Designing a minibinder against an alphaproteobacterial ribonuclease P protein

The binder covers a strongly basic surface of the ribonuclease P protein component from Alphaproteobacteria: a helix rich in arginine and lysine, with a small hydrophobic patch at one end and more lysines nearby. All structures and binding effects here come from modeling, and none has been tested in an experiment.

Target sequence: MFSKPVKIKKRPDFLRIAKNGVKEVRSGLVLQALRRETPTESNPEPAIRIGYTASKKIGKAVVRNRAKRRLRALCAELLPVEGIHGFDYVVIARFKTAGAPYQKLFNELQDALRCIKNVAD

Starting binder: HEEGLSEEELEELRIEFEFALSVLVNLMKEQGYENSQEYEDQANYAVEQEGSDVMQEVVEIAEEFEENGNYELAIEDFEDLVDDVMDDLQ

Computed backbone of the complex, before any changes:
């Protein structure tokens, strides 16, 4: 239906990215990134895959959902500009994610995405 | 964090929740999601178990959708909330 990044839902995908990906830690979030293996030259991968997690340690489901909602809103804004085709990203909520200023989270995610882009080039 | 809601405030929240839930469920149906009834049932169950905090979160998701029109985000937020509450209840 829509052309937005594909949601990562399965635990093995989260574990693979956590084990093999590059990790960018900020006070309000953690970004993990992993380039997928290239399937074929004539059939490029879906643009981007994105997952969101929040440990039960940060709060009850409503607190975790609020944190993840903020991260999803940020990614909707930033992945079209800063995301790399062929990458799997996971954004992990931290204790401060639900309450931090939106602009602070935006700057942190943008910086993290750009750090990944610089290494990937 | 405020103390518990007054009886009047809770009644108002319940009315807002029912409308918000309807908006999100209809949105899922309009976009071709076949699981909308399951999510409606689970959301009502989650409210029965967790109370006003779940109601407030559903209302906020619907309000954000009304402000920005991002239906994909609203559906994702709603599904994730329900999934997380149900997971915590297990």
């Amino acid at each position: 239906m829509f052309s937005k990044p594909v949601k990562i839902k399965k635990r093995p995908d989260f574990l693979r990215i956590a084990k093999n990906g590059v990790k960018e830690v900020r006070s309000g979030l953690v970004l993990q990134a992993l380039r997928r293996e290239t399937p074929t030259e004539s059939n490029p991968e879906p643009a981007i895959r994105i997952g969101y997690t929040a440990s039960k340690k940060i709060g009850k489901a409503v607190v975790r959902n609020r944190a993840k909602r903020r991260l999803r809103a940020l990614c909707a804004e930033l992945l079209p500009v800063e995301g790399i085709h062929g990458f799997d990203y996971v954004v992990i909520a931290r204790f401060k994610t639900a309450g931090a200023p939106y602009q602070k989270l935006f700057n942190e995610l943008q910086d993290a995405l750009r750090c990944i882009k610089n290494v990937a080039d | 964090h405020e103390e518990g809601l007054s009886e009047e405030e809770l009644e108002e929240l319940r009315i807002e929740f029912e409308f918000a839930l309807s908006v999100l469920v209809n949105l899922m149906k309009e976009q071709g999601y076949e699981n909308s009834q399951e999510y409606e049932d689970q959301a009502n169950y989650a409210v029965e178990q967790e109370g006003s905090d779940v109601m407030q979160e559903v209302v906020e998701i619907a309000e954000e959708f009304e402000e920005n029109g991002n239906y994909e985000l609203a559906i994702e937020d709603f599904e994730d909330l329900v999934d997380d509450v149900m997971d915590d209840l297990q």

The 90-residue binder faces the target with its third and fourth helices. Each step edits the best design so far, called the parent. Edited residues always belong to the binder.

1. Glu57Phe/Glu63Gln/Glu79Ile is predicted to destabilize the complex, so the parent stays. In helix 3, Glu57 forms salt bridges with target Arg66 and Arg69 and a hydrogen bond to the Arg66 backbone. Phenylalanine lies against both arginines and target Val62 and Asn65, but gives up those polar bonds. That may be the cost, although the other edits, both without lasting target contact, could contribute.

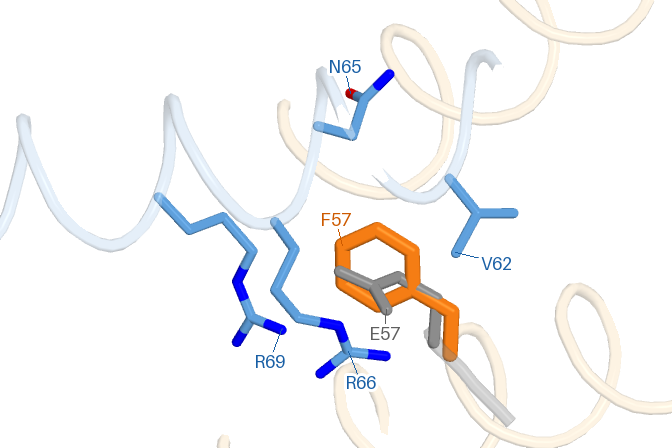
Glu57Phe beside target Val62, Asn65, Arg66 and Arg69, with the old side chain gray, the new one orange and target residues blue. In every panel, a dashed line is a polar contact in that particular model; the discussion ignores those that don't recur across predictions.

2. Glu57Tyr/Ile61Ala/Asp84Ser gives stronger predicted binding and becomes the parent. Tyr57 rests on target Asn65, Arg66 and Arg69 and hydrogen bonds to the Asn65 backbone. Ala61 only grazes Arg69, which isoleucine leaned on, and binder Glu64 loses its salt bridge there. In helix 4, Ser84 trades a salt bridge with target Lys68 for a hydrogen bond to Asn65. Tyrosine offers both a broad ring and a polar tip, but this step cannot divide the credit.

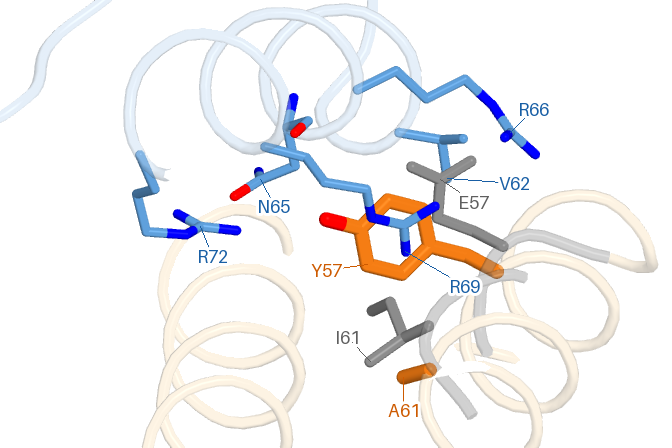
Glu57Tyr and Ile61Ala with target Val62, Asn65, Arg66, Arg69 and Arg72.

3. Glu50Pro/Glu76Phe scores far below the parent and is dropped. The variant has no reliable bound model. Glu76, in helix 4, had lain against target Lys7 and Arg72, pairing with the lysine's charge, while Glu50 only brushed target Lys60 and Ala61. Losing that charge pair could hurt, as could putting proline into helix 2.

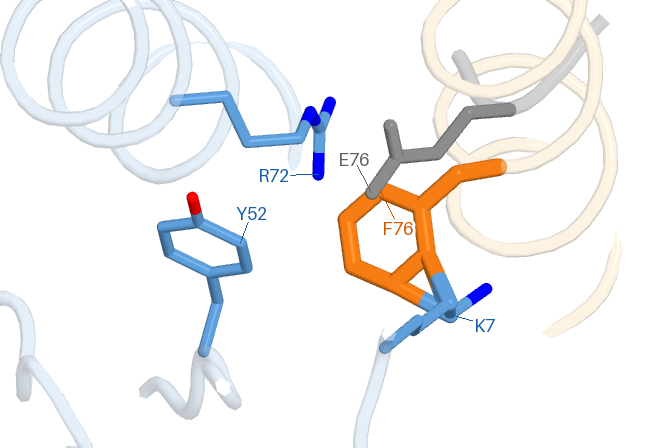
Glu76Phe near target Lys7, Tyr52 and Arg72.

4. With Phe17Tyr/Ser36Tyr, predicted binding is stronger, and both edits carry forward. These positions, in helices 1 and 2, make no persistent contact with the target before or after. An effect on the binder's own fold is possible, but the contacts do not explain the gain.

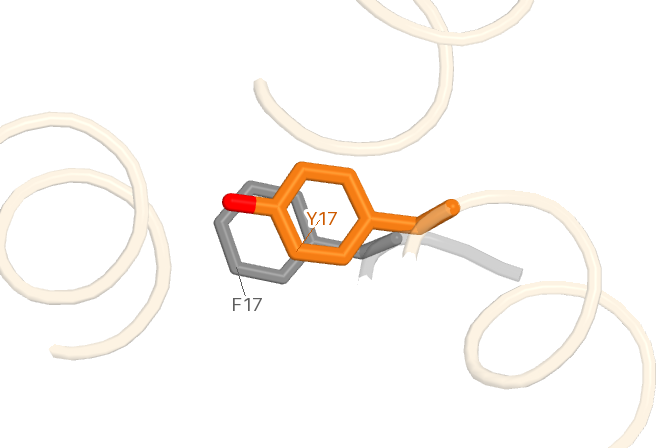
Phe17Tyr, with no target residue close enough to draw.

5. Gln56Asp/Glu60Asp/Ala61Val, all in helix 3, weakens predicted binding and is not kept. Glu60 bridges to target Arg66 and Arg69, whereas the shorter aspartate holds only Arg66. Positions 56 and 61 remain marginal contacts, and binder Tyr57 loses its hydrogen bonds to the target. Reduced reach at 60 is a plausible cause.

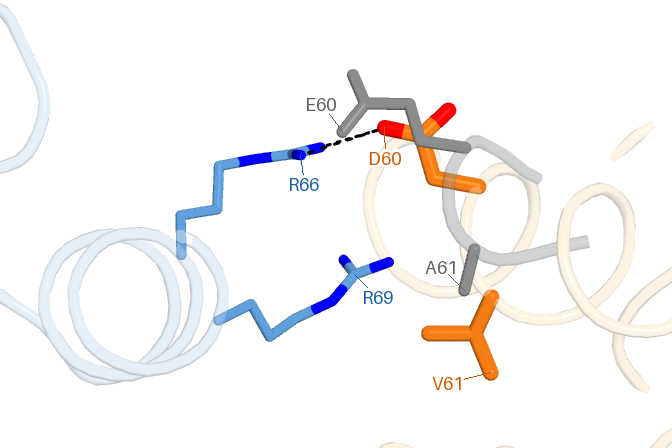
Glu60Asp and Ala61Val facing target Arg66 and Arg69.

6. Asp53Asn/Glu76Gly falls far below the parent, which is retained. Modeling finds no convincing placement for it. Asp53, in helix 3, had rested on target Val62. Glycine removes the side chain that met target Lys7 and Arg72, and it tends to loosen helices. Both edits also remove negative charge, so neither can be singled out.

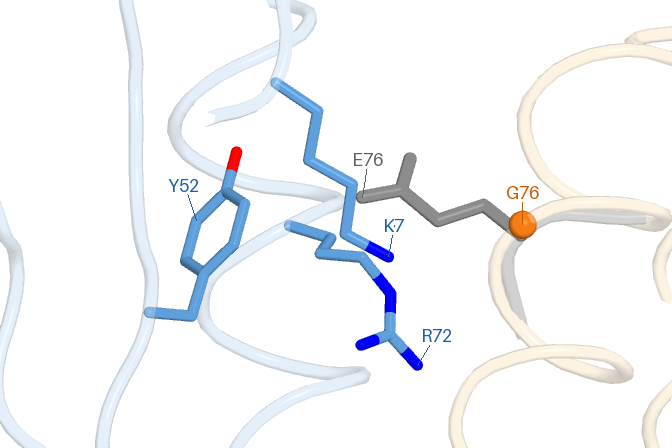
Glu76Gly alongside target Lys7, Tyr52 and Arg72.

7. Tyr57Glu, a return to the starting residue, is predicted to destabilize the complex greatly. Glutamate forms a salt bridge with target Arg69 and still touches Val62, but loses the ring's packing across Asn65, Arg66 and Arg69. The hydrogen bonds from binder positions 57 and 84 to Asn65 disappear too. This lone edit suggests that covering the surface here is worth more than matching its charge, and Tyr57 stays.

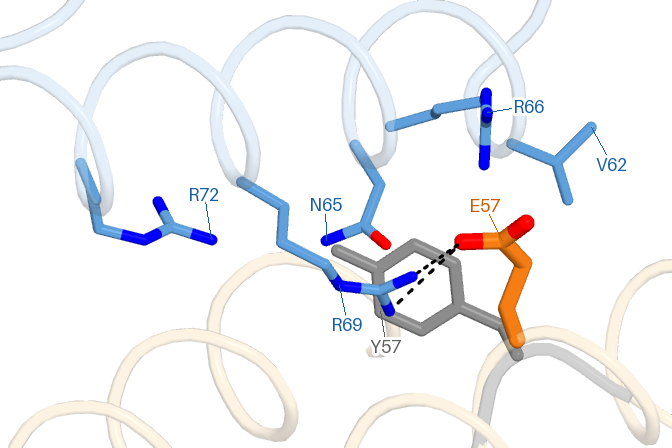
Tyr57Glu against target Val62, Asn65, Arg66, Arg69 and Arg72.

8. Val58Ile/Glu67Arg scores above the parent and replaces it. Both positions are in helix 3, and neither the old nor the new side chains engage the target consistently. The interface offers no explanation, though the result shows that a positive charge can be tolerated away from the contact face.

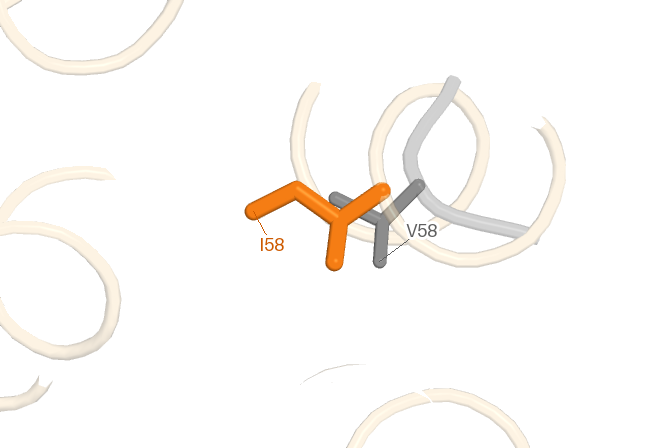
Val58Ile, with no target residue within drawing range.

9. For Glu60Gln/Val85Ser, predicted binding is much weaker, and the parent stands. No trustworthy complex emerges. Glutamine keeps the length of Glu60 but lacks the charge that paired with target Arg66 and Arg69. Serine replaces the hydrophobic helix 4 side chain that sat on target Ala61. Either loss could matter.

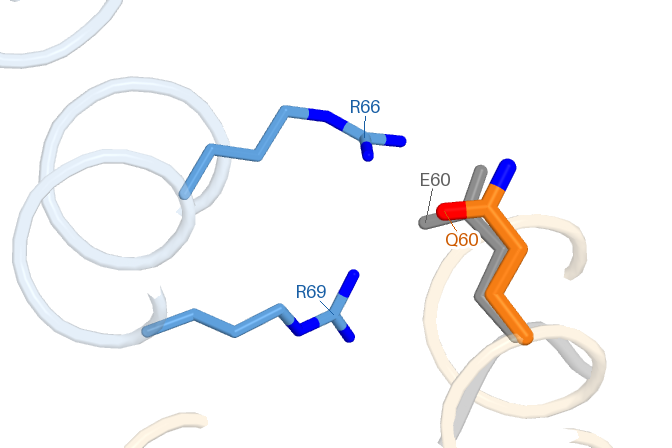
Glu60Gln near target Arg66 and Arg69, with the variant superimposed on the parent's pose.

10. Tyr57Gln/Glu76Asp/Asp77Leu scores below the parent and is set aside. Gln57 touches target Val62 and hydrogen bonds to its backbone, leaving the tyrosine's footprint on Asn65, Arg66 and Arg69. Asp76 pairs with target Lys7 and Arg72. Next to it in helix 4, Leu77 contacts Arg69 and Arg72 without the aspartate's salt bridges. New charge pairs from binder Glu50 and Glu64 apparently do not make up the losses.

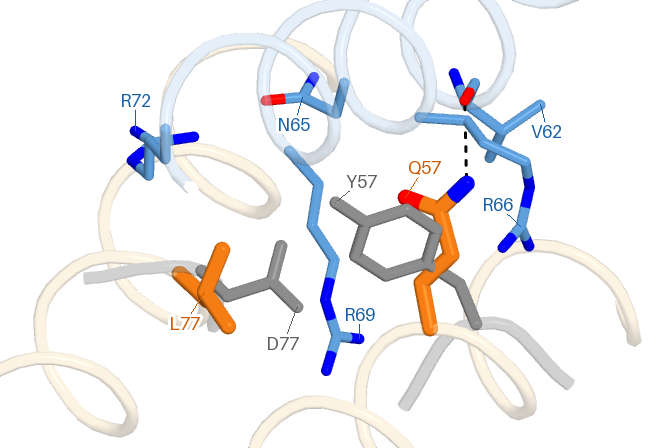
Tyr57Gln and Asp77Leu among target Val62, Asn65, Arg66, Arg69 and Arg72.

11. Leu73Gln/Asp88Trp brings a large drop in predicted binding and is discarded. Its position on the target is uncertain. The edits sit toward opposite ends of helix 4, where Leu73 had lain against target Arg72 and Asp88 had paired with target Lys56 and Arg64. Bulky, neutral tryptophan seems a poor fit for that basic site, but the lost leucine may share the blame.

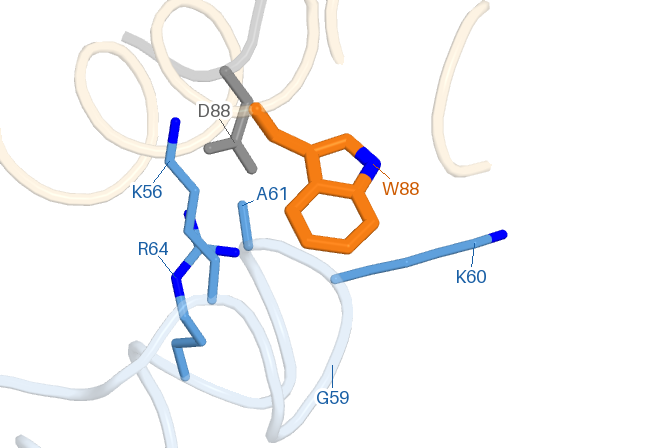
Asp88Trp by target Lys56, Lys60, Ala61 and Arg64.

12. Tyr57Gln/Glu72Thr is predicted to destabilize the complex substantially, leaving the parent in place. Gln57 again settles on target Val62, now with a hydrogen bond to Asn65 as well, but does not cover Arg66 and Arg69. In helix 4, Thr72 makes a hydrogen bond to target Lys4 where glutamate had a salt bridge. Binder Glu76 and Ser84 also lose their bonds to target Lys7 and Asn65, respectively, so the damage may be spread across both helices.

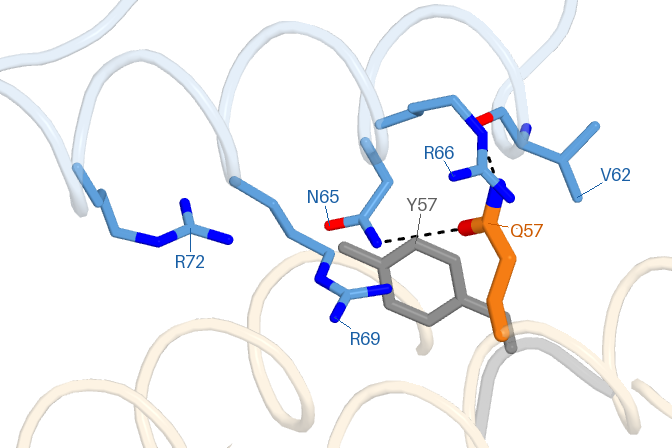
Tyr57Gln next to target Val62, Asn65, Arg66, Arg69 and Arg72.

13. Val54Tyr/Tyr57Asn has weaker predicted binding and is not carried forward. Position 54, in helix 3, just skims target Val62 with either residue. Asn57 touches Val62 and hydrogen bonds to its backbone and to target Arg69, yet lacks the ring's broad contact. A tyrosine one helical turn away does not appear to substitute for it.

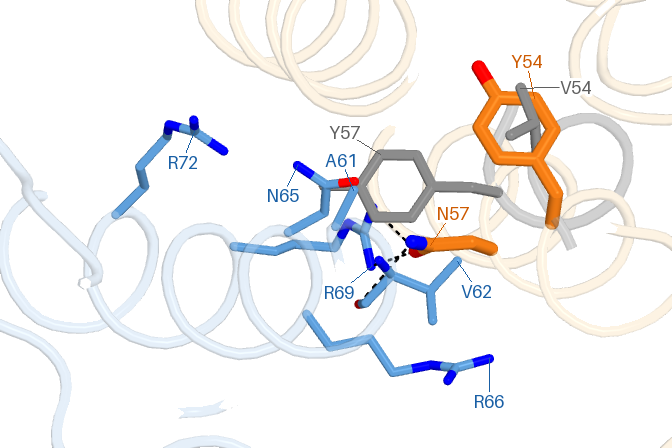
Tyr57Asn and Val54Tyr with target Ala61, Val62, Asn65, Arg66 and Arg69.

14. Glu60Asp alone scores below the parent, so Glu60 remains. This time the aspartate loses the salt bridges to both target Arg66 and Arg69, keeping just a faint contact with the latter. The charge is unchanged and the side chain is one carbon shorter, which supports the idea from step 5 that reach matters.

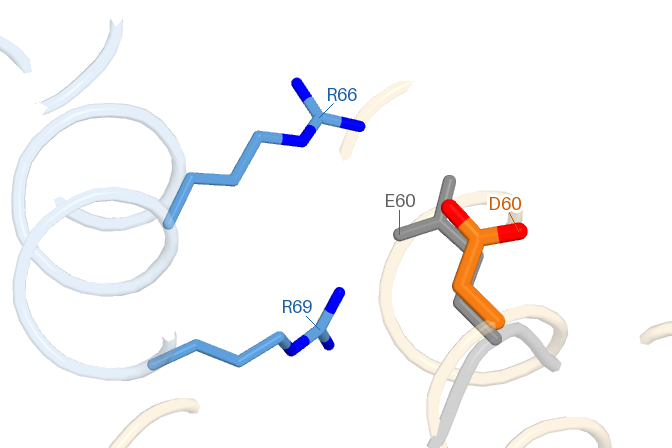
Glu60Asp opposite target Arg66 and Arg69.

15. Asp77Asn is predicted to stabilize the complex and becomes the parent. The aspartate's salt bridges with target Arg69 and Arg72 give way to packing on Arg69 and a hydrogen bond to Arg72. Binder Glu64 now pairs with Arg69 and binder Glu76 with Arg72, although Tyr57 loses its hydrogen bonds and binder Asp80 its link to target Lys7. Perhaps neutralizing one of several crowded acids lets its neighbors engage the arginines better.

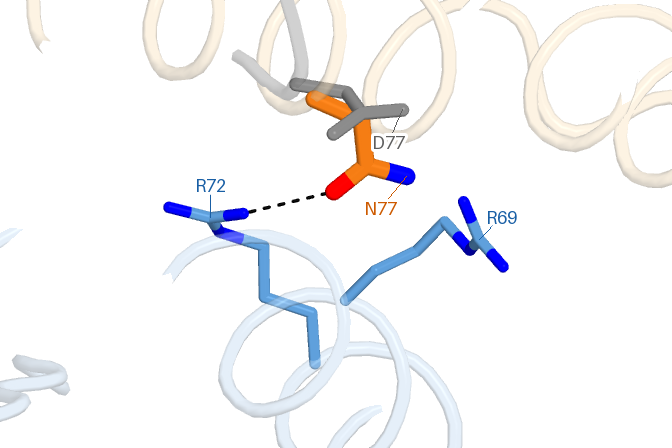
Asp77Asn with target Arg69 and Arg72.

16. With Glu64Tyr, predicted binding is far weaker, and the edit is rejected. Glu64, in helix 3, lay against target Arg69 and formed a salt bridge with it, while tyrosine finds no stable contact. The contacts of binder Leu73 with target Arg72 and binder Asp80 with target Lys68 also vanish. Here a flexible acid seems to suit Arg69 better than a ring does.

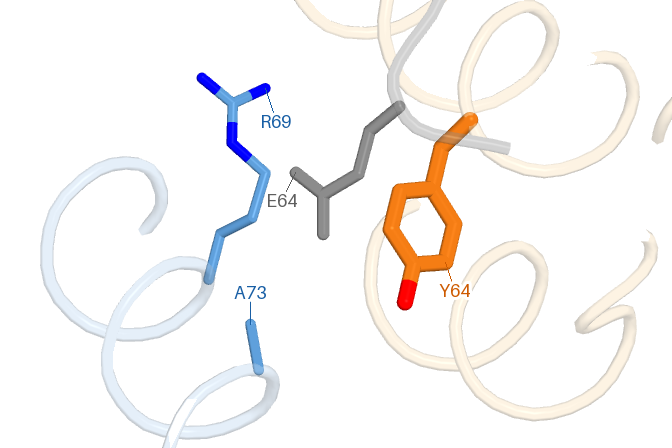
Glu64Tyr near target Arg69 and Ala73.

17. Asp53Arg/Tyr57Ile scores far below the parent and is not adopted. The model cannot place it with confidence. Arginine brings positive charge toward a basic surface where Asp53 had touched target Val62. Isoleucine is probably too compact to span Val62, Asn65, Arg66 and Arg69 as tyrosine does. Their separate effects are unknown.

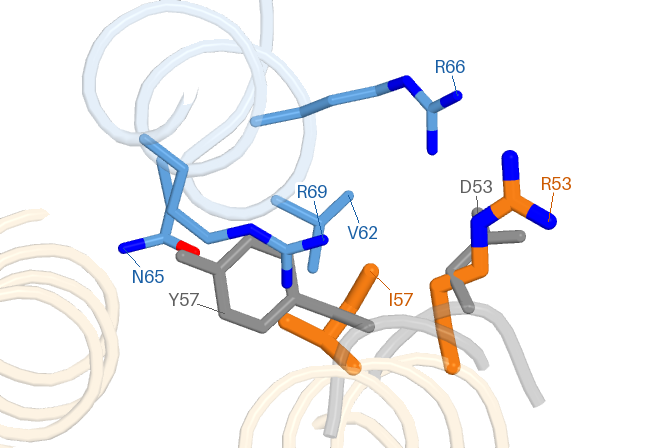
Tyr57Ile and Asp53Arg by target Val62, Asn65, Arg66 and Arg69.

The best design overall comes from step 15 and carries Phe17Tyr/Ser36Tyr/Glu57Tyr/Val58Ile/Ile61Ala/Glu67Arg/Asp77Asn/Asp84Ser. It scores far above the starting binder, and its interface is modeled with confidence.

Final binder: HEEGLSEEELEELRIEYEFALSVLVNLMKEQGYENYQEYEDQANYAVEQEGSDVMQYIVEAAEEFERNGNYELAIENFEDLVDSVMDDLQ

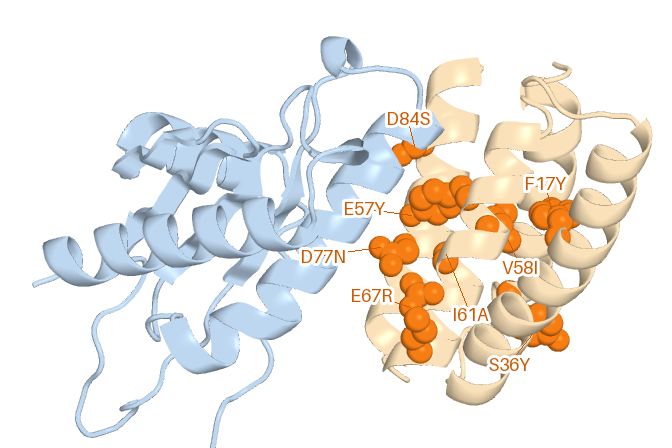
The final complex, with the target pale blue, the binder pale orange and side chains that differ from the start as orange spheres.

For this target, the predictions favor acids that can reach its basic side chains, arranged around a tyrosine and a few neutral residues. Single edits give the clearest guidance on binder positions. Position 57 prefers tyrosine, spread over target Val62, Asn65, Arg66 and Arg69. Position 60 prefers glutamate to aspartate for reaching Arg66 and Arg69, and 64 prefers glutamate to tyrosine beside Arg69. At 77, neutral asparagine does better than aspartate.

The rest of the modeled interface is less directly tested. Binder Glu72, Glu76, Asp80, Asp87 and Asp88 meet target Lys4, Lys7, Lys68, Arg72, Lys56 and Arg64. Binder Asp53, Leu81 and Val85 cover the patch at target Ala61 and Val62, Leu73 rests on Arg72, and Ser84 hydrogen bonds to Asn65.

The predictions argue against replacing Tyr57 with smaller residues, shortening Glu60, or putting a ring at 64. Removing the acids at 53, 60, 72, 76 or 88 also looks risky, though each was removed only alongside another edit. Nor is more negative charge always favored: at 57 and 77, an uncharged side chain gives the stronger predicted binding.